# Mutating a minibinder against an Asticcacaulis plasmid stabilization protein

An isoleucine on one helix of the target, a plasmid stabilization protein from Asticcacaulis, lies at the centre of the binding site. Helices 1 and 3 of a 91-residue minibinder close around it, with salt bridges toward the edges of the interface. All structures and outcomes here are computed predictions, which real binding may not follow.

Target sequence: MRLIFATAARDDLRSIGEYIAEDNPTRAITFVAELVTAAKALIIAPYAFALMPRYERSGIRRKPYKRYVIFYRVEDNKIVVIHILNSAQDHEALLLPDT

Starting binder: NPDFKAAKAVVKLMEGVANGKLSKKVAKDVRESFKGAGPDLVVVAMQLLVGAFKKVKGKLSKEQQDSVIKQLAELAKDNPELKEIFKKVYD

Modelled complex:
């Protein structure tokens, strides 16, 4: 079982890093490392986190991490991280037309 | 954890970039740490290093700027994705 970040999730990591770096450049890189590590931990427990409520058919699951949510799908032999979004955002609009 | 190891090394290099005083040991530690770290972290790290340089560039002497640019170029030299990010130092 391997984990990959989709293009949109890689863009999210870069944007989160840039946002934090405006005020705290040192914290930006350590926090991105925390997010990557939290996502990679899904390899040992792919189904540990709930499906997105009301959209269970999408197969998208939510792992919270601090003020962010890691959105991912479990596919054959891989986990695909789709997005990493701030808890305050409207996630449905960003996820539903999915890929 | 190789991503955390890389992040710690990058923090030290960012401090050197901000001061225009780079340690050869710190730069080497970052290059070595990038060998073990995942591509997603490494790309963000390079982006943040370039951003840090651009914020302080106008306060640095030409000699200090050239030293930082040389170290960032060396860090990017074998990775096309990092080279694209590195080119932004010339903006």

Each round mutates the incumbent, the best binder so far, and is judged against it.

## Round 1: L41E

With L41E, predicted affinity falls sharply. Leu41, on binder helix 3, rests against target Ile29, Val32 and Ala33, whereas the glutamate variant cannot be placed reliably on the target. Burying a carboxylate in this nonpolar patch is probably too costly. The starting design remains the incumbent.

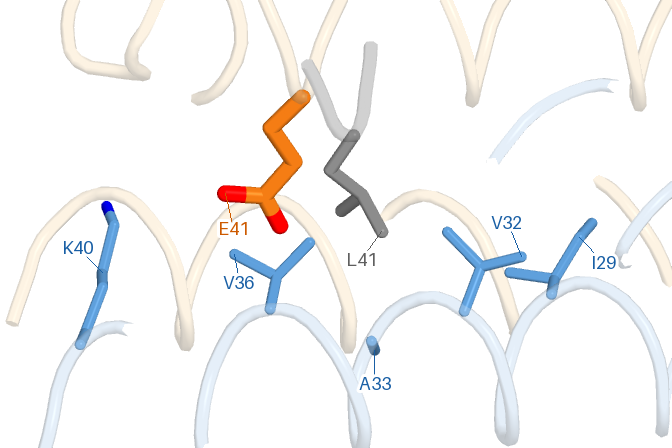
L41E is shown with the old side chain in gray, the new one in orange, and target Ile29, Val32, Ala33, Val36 and Lys40 in blue. Only one of the repeated predictions is pictured each time, with dashes for its possible hydrogen bonds; the description keeps to bonds found in a majority of the models.

## Round 2: L48A

L48A ranks far worse. Leu48 of binder helix 3 covers target Ala28 and Ile29, but alanine reaches only Ile29. Contacts shift elsewhere too, with binder Ala7 leaving target Ile29 and binder Met14 meeting it. The small side chain likely leaves the centre underpacked.

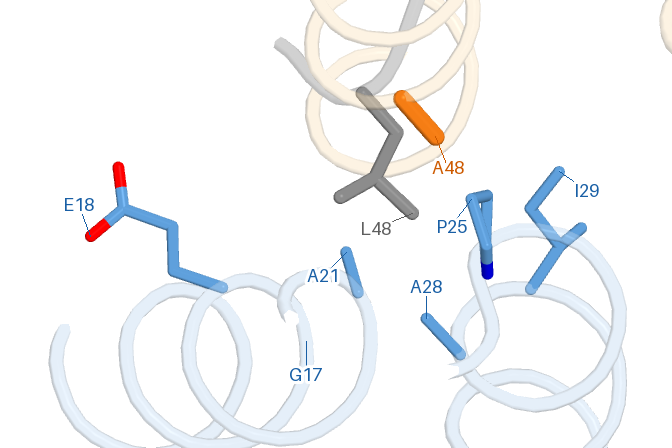
L48A appears with target Ala21, Pro25, Ala28 and Ile29.

## Round 3: K5E+K24L

K5E+K24L leaves predicted affinity about the same. These positions, on binder helices 1 and 2, make no lasting contact with the target before or after mutation, which may explain why their charge matters little. A tie does not replace the incumbent.

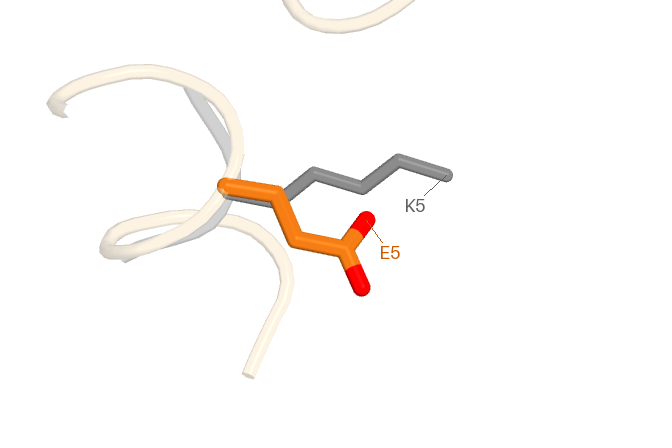
K5E is shown with no target residue near enough to draw.

## Round 4: K55F

K55F is predicted to destabilize the complex greatly. Lys55, on binder helix 3, only grazes target Ala21 and Glu22, and phenylalanine finds no steady partner. Binder Gln47 also loses its hydrogen bond to the target Arg14 backbone and its packing against target Glu18. A positive charge may suit this acidic edge, although such light direct contact hardly explains so large an effect.

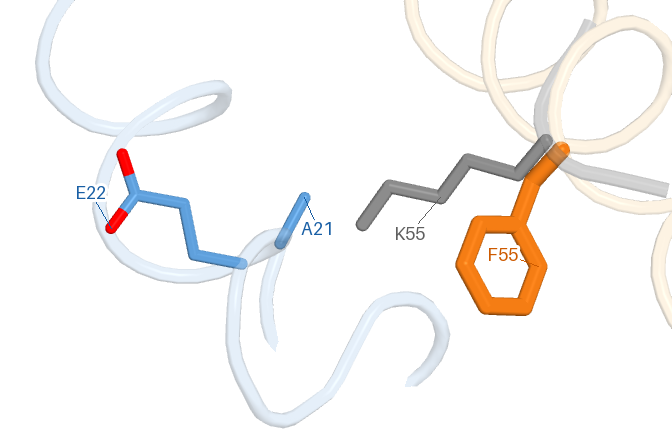
K55F is drawn beside target Ala21 and Glu22.

## Round 5: D40F+L48F

Predicted affinity falls steeply with D40F+L48F. On the incumbent's helix 3, Asp40 touches target Phe5 and forms a salt bridge with target Arg10, while Leu48 sits at the centre of the site. The double mutant has no dependable bound arrangement. Either ring might crowd the interface, and their effects cannot be separated.

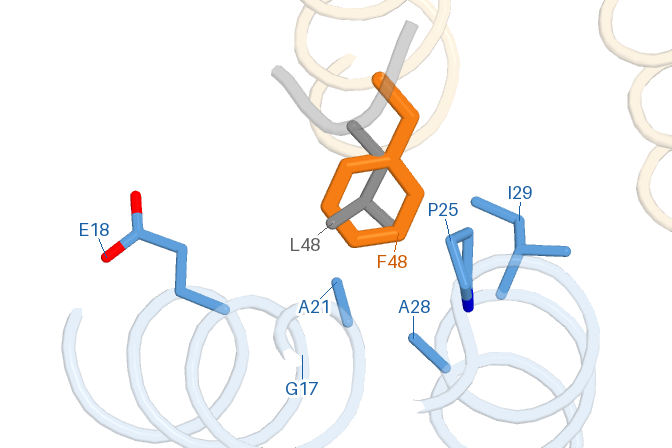
The close-up shows L48F with target Gly17, Ala21, Ala28 and Ile29.

## Round 6: D40M

D40M ranks about level with the incumbent, which is kept. Methionine gives up the contact with target Phe5 and the salt bridge, lying instead along target Arg10, Leu13 and Val36. Binder Leu41 loses target Val32. New nonpolar packing plausibly offsets the lost charge pair.

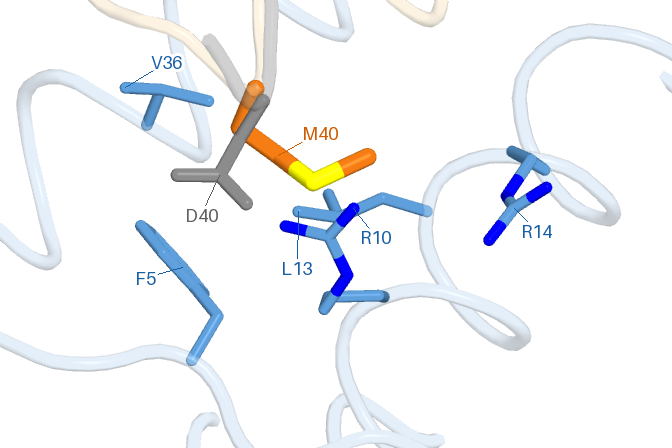
D40M is seen among target Phe5, Arg10, Leu13, Arg14 and Val36.

## Round 7: D3T+V44T

D3T+V44T is predicted to destabilize the complex. On binder helix 1, Thr3 trades the aspartate's salt bridge with target Lys40 for contact with target Ala33 and Val36. On helix 3, Thr44 keeps the valine's contacts with target Arg14 and Val32 but loses Leu13. The missing salt bridge, a hydroxyl in nonpolar surroundings, or both could be responsible.

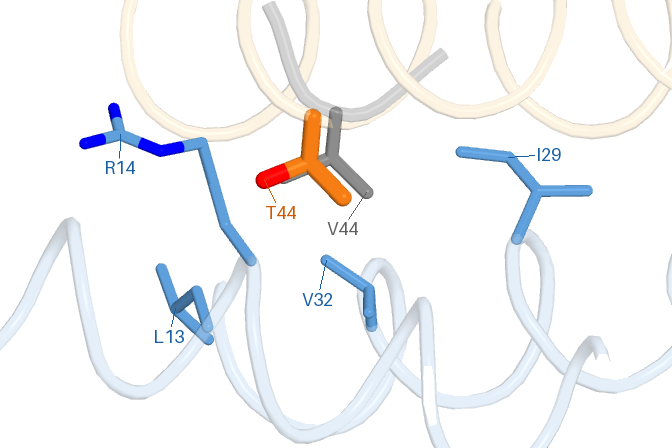
V44T appears with target Leu13, Arg14, Ile29 and Val32.

## Round 8: F4I+L48W

The F4I+L48W variant ranks far worse. Phe4, on binder helix 1, originally lies against target Ala33, Glu34 and Thr37, but the mutant's placement is too uncertain to assign contacts. Together with the alanine and phenylalanine variants, this suggests that binder position 48 needs a leucine-sized residue, though neither aromatic mutation is tested alone.

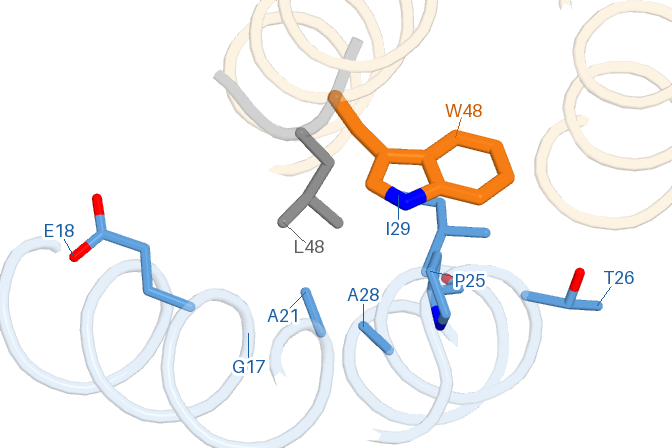
L48W is drawn near target Gly17, Ala21, Pro25, Ala28 and Ile29.

## Round 9: V43I

V43I has little effect on predicted affinity. At this position on binder helix 3, valine and isoleucine both merely brush target Arg10 and Arg14, so the extra carbon probably buries little surface. Binder Leu48 gains contact with target Gly17, without evident benefit.

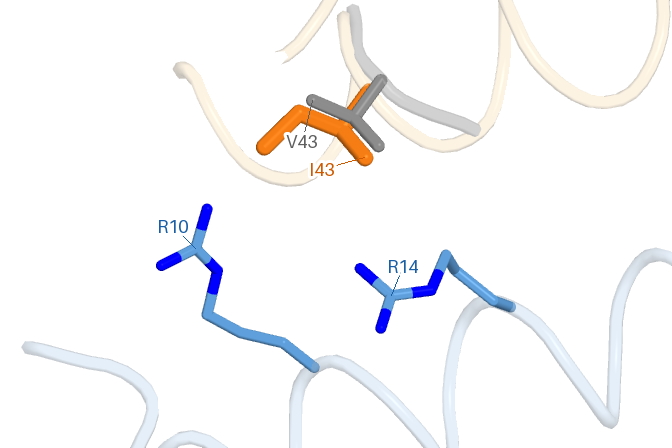
V43I is shown beside target Arg10 and Arg14.

## Round 10: D3E+V44I

D3E+V44I brings a large fall in predicted affinity. Binder Glu3 keeps the salt bridge to target Lys40 and adds packing, and binder Ile44 retains target Leu13, Arg14 and Val32. Binder Gln47, however, loses its hydrogen bonds to target Glu18 and the Arg14 backbone. The bulkier isoleucine may displace helix 3, but neither mutation is isolated.

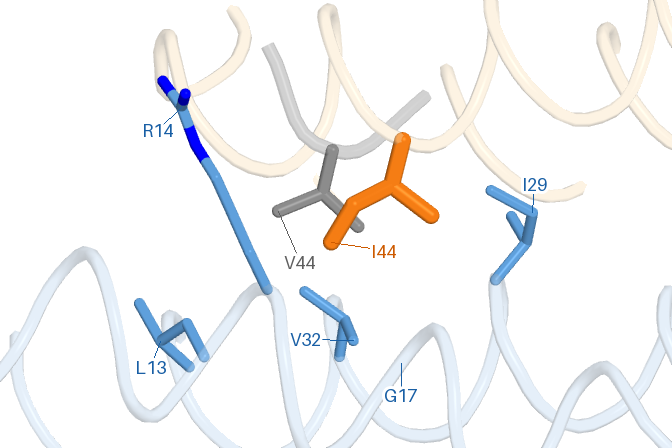
V44I sits among target Leu13, Arg14, Gly17, Ile29 and Val32.

## Round 11: L41M

L41M ranks worse. Methionine meets the same target residues as leucine, namely Ile29, Val32 and Ala33, so the contacts do not explain the result. Leucine's branched, less flexible side chain may simply fit better.

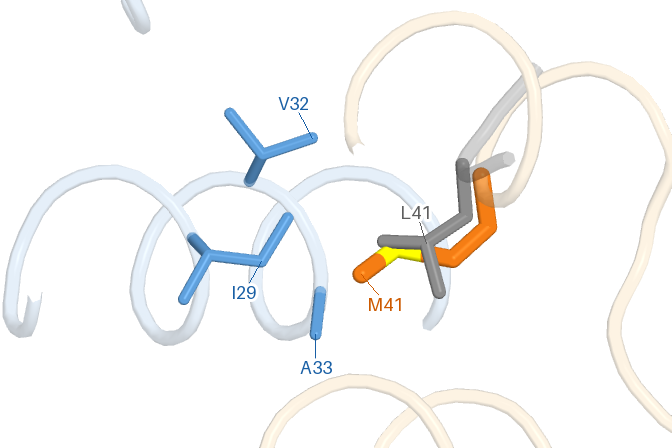
L41M appears with target Ile29, Val32 and Ala33.

## Round 12: N1K

Predicted affinity falls with N1K. Asn1, in the binder's N-terminal loop, forms a hydrogen bond to target Thr37, while lysine makes no persistent contact. A short polar side chain seems better placed to meet that hydroxyl.

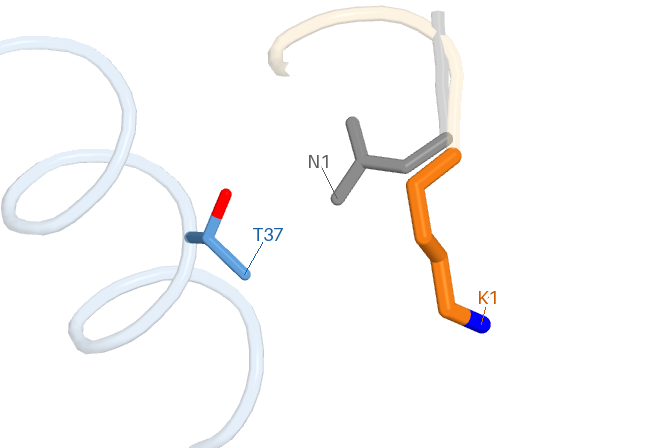
N1K is drawn next to target Thr37.

## Round 13: N1E+V11I

N1E+V11I is predicted to destabilize the complex. Binder Glu1 only skims target Thr37, without the hydrogen bond. On binder helix 1, Ile11 adds target Ile29 to the valine's contact with Thr26, but neighbouring binder Val10 loses Ile29. The broken bond to Thr37 echoes N1K and is a plausible cause, though V11I may contribute.

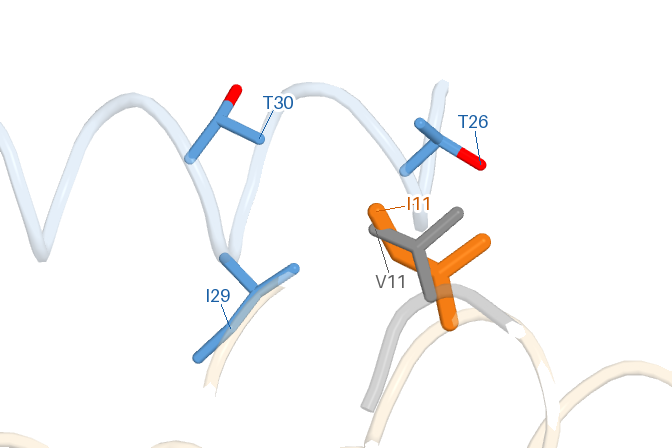
V11I is shown with target Thr26, Ile29 and Thr30.

## Round 14: V11T+E81Q

V11T+E81Q ranks about the same, leaving the starting design as the incumbent. Binder Thr11 still touches target Thr26. Gln81, on binder helix 5, lacks the glutamate's salt bridge to target Arg10, and binder Asp40 loses its own bridge to that arginine. These charge pairs appear to contribute little, unless V11T compensates.

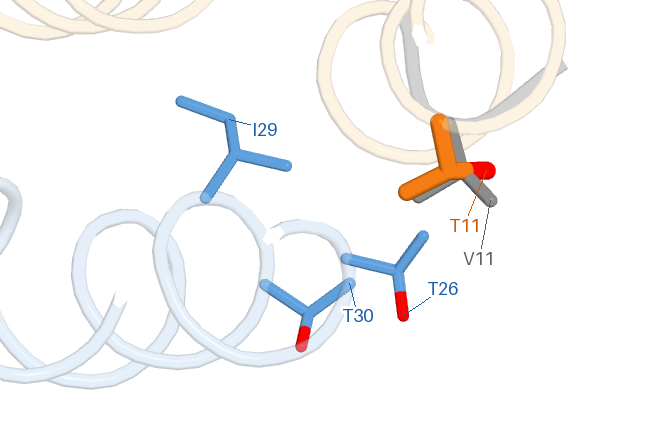
The view shows V11T near target Thr26, Ile29 and Thr30.

## Round 15: F4L+A18I

With F4L+A18I, predicted affinity rises. Binder Leu4 keeps target Ala33 but gives up Glu34 and Thr37. Farther along helix 1, Ile18 reaches target Pro25, where alanine had no steady contact. Binder Met14 gains target Thr26 and Ile29, and binder Val43 gains target Arg10, while binder Leu41 loses Ile29. Fuller nonpolar packing around the proline is a reasonable explanation, but the credit cannot be divided. Both mutations enter the new incumbent.

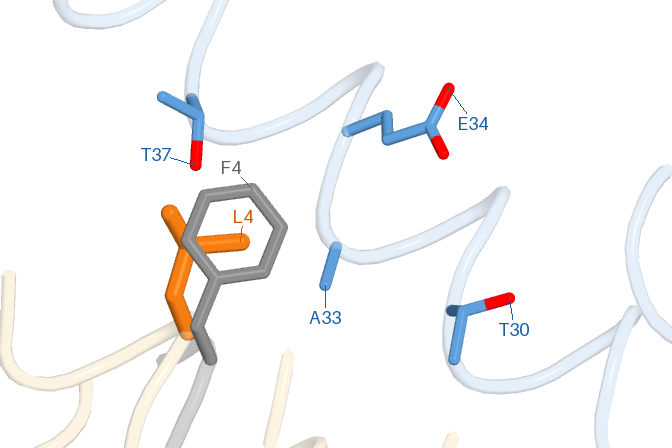
F4L is drawn with target Thr30, Ala33, Glu34 and Thr37.

## Round 16: E81W

E81W leaves predicted affinity essentially unchanged and is not retained. In the incumbent, binder Glu81 pairs with target Arg10 and Arg14, whereas tryptophan holds no steady contact. Binder Gln47 also loses its hydrogen bond to target Glu18. These polar links seem dispensable, perhaps because water competes for them.

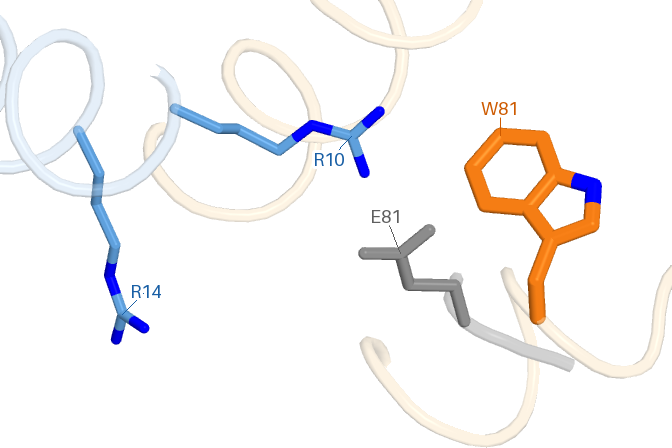
E81W appears beside target Arg10 and Arg14.

## Round 17: N1D+M14Q

N1D+M14Q roughly ties with the incumbent. Binder Asp1 preserves the hydrogen bond to target Thr37 and adds a salt bridge to Lys40. On binder helix 1, Gln14 stays against target Pro25 and hydrogen-bonds to its backbone, but sheds the methionine's contacts with Thr26 and Ile29. Binder Ile18 also leaves the proline. Polar gains may balance packing losses, and neither mutation is kept.

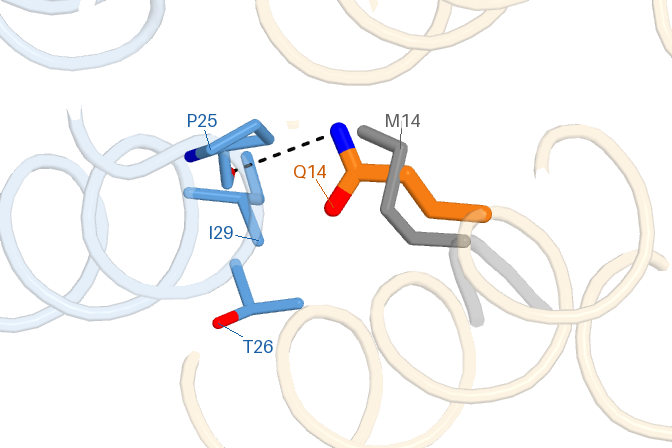
M14Q is shown with target Pro25, Thr26 and Ile29.

## Round 18: G51F

G51F is predicted to stabilize the complex. Gly51, on binder helix 3, has no lasting target contact, whereas phenylalanine spreads across target Glu18, Ala21 and Glu22. The ring probably covers the alanine methyl and the nonpolar stems of the glutamates. This apparently outweighs losses elsewhere, including the hydrogen bond from binder Gln47 to target Glu18. The mutation joins the incumbent.

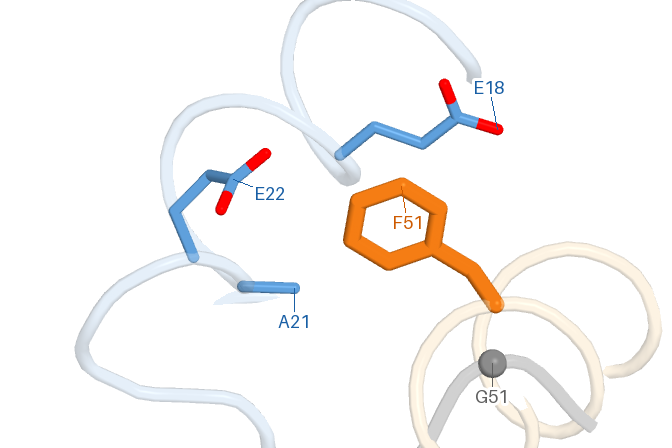
G51F is drawn against target Glu18, Ala21 and Glu22.

## F4L+A18I+G51F

The best design overall carries these three mutations and ranks far better than the start, with a confidently predicted interface.

Final binder: NPDLKAAKAVVKLMEGVINGKLSKKVAKDVRESFKGAGPDLVVVAMQLLVFAFKKVKGKLSKEQQDSVIKQLAELAKDNPELKEIFKKVYD

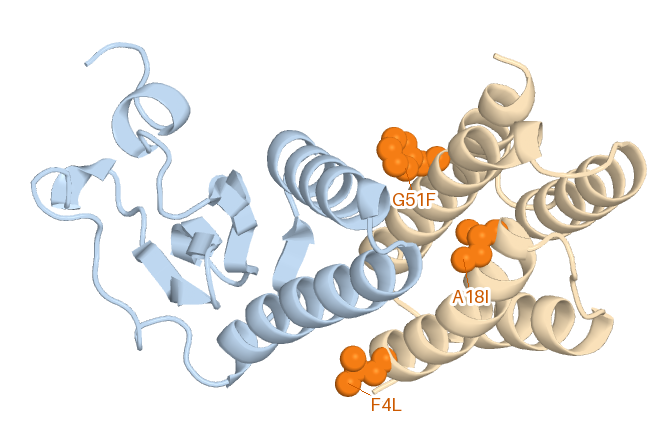
The whole final complex shows the target in pale blue and the binder in pale orange, with the side chains from F4L+A18I+G51F as orange spheres.

## What the target wants from a binder

The predictions favor a closely fitted aliphatic core on binder helix 3, facing target Leu13, Ala28, Ile29, Val32 and Ala33. Leu41, Val44 and Leu48 supply it, and every variant altering them ranks worse, although position 44 is only changed alongside another mutation. The results argue against glutamate or methionine at 41, against alanine at 48 and, less directly, against aromatic rings at 48.

Gains are predicted at the rim, from an aromatic ring at binder position 51 over target Ala21, and from Leu4 combined with Ile18, which joins binder Met14 on target Pro25. The predictions also favor a short hydrogen-bonding residue at binder position 1 for target Thr37, and lysine over phenylalanine at 55, which pairs with target Glu22 in the final design. Binder Asp3, opposite target Lys40, is best left alone on the evidence of double mutants. The salt bridges from binder positions 40 and 81 to the target's arginines can be given up at little predicted cost.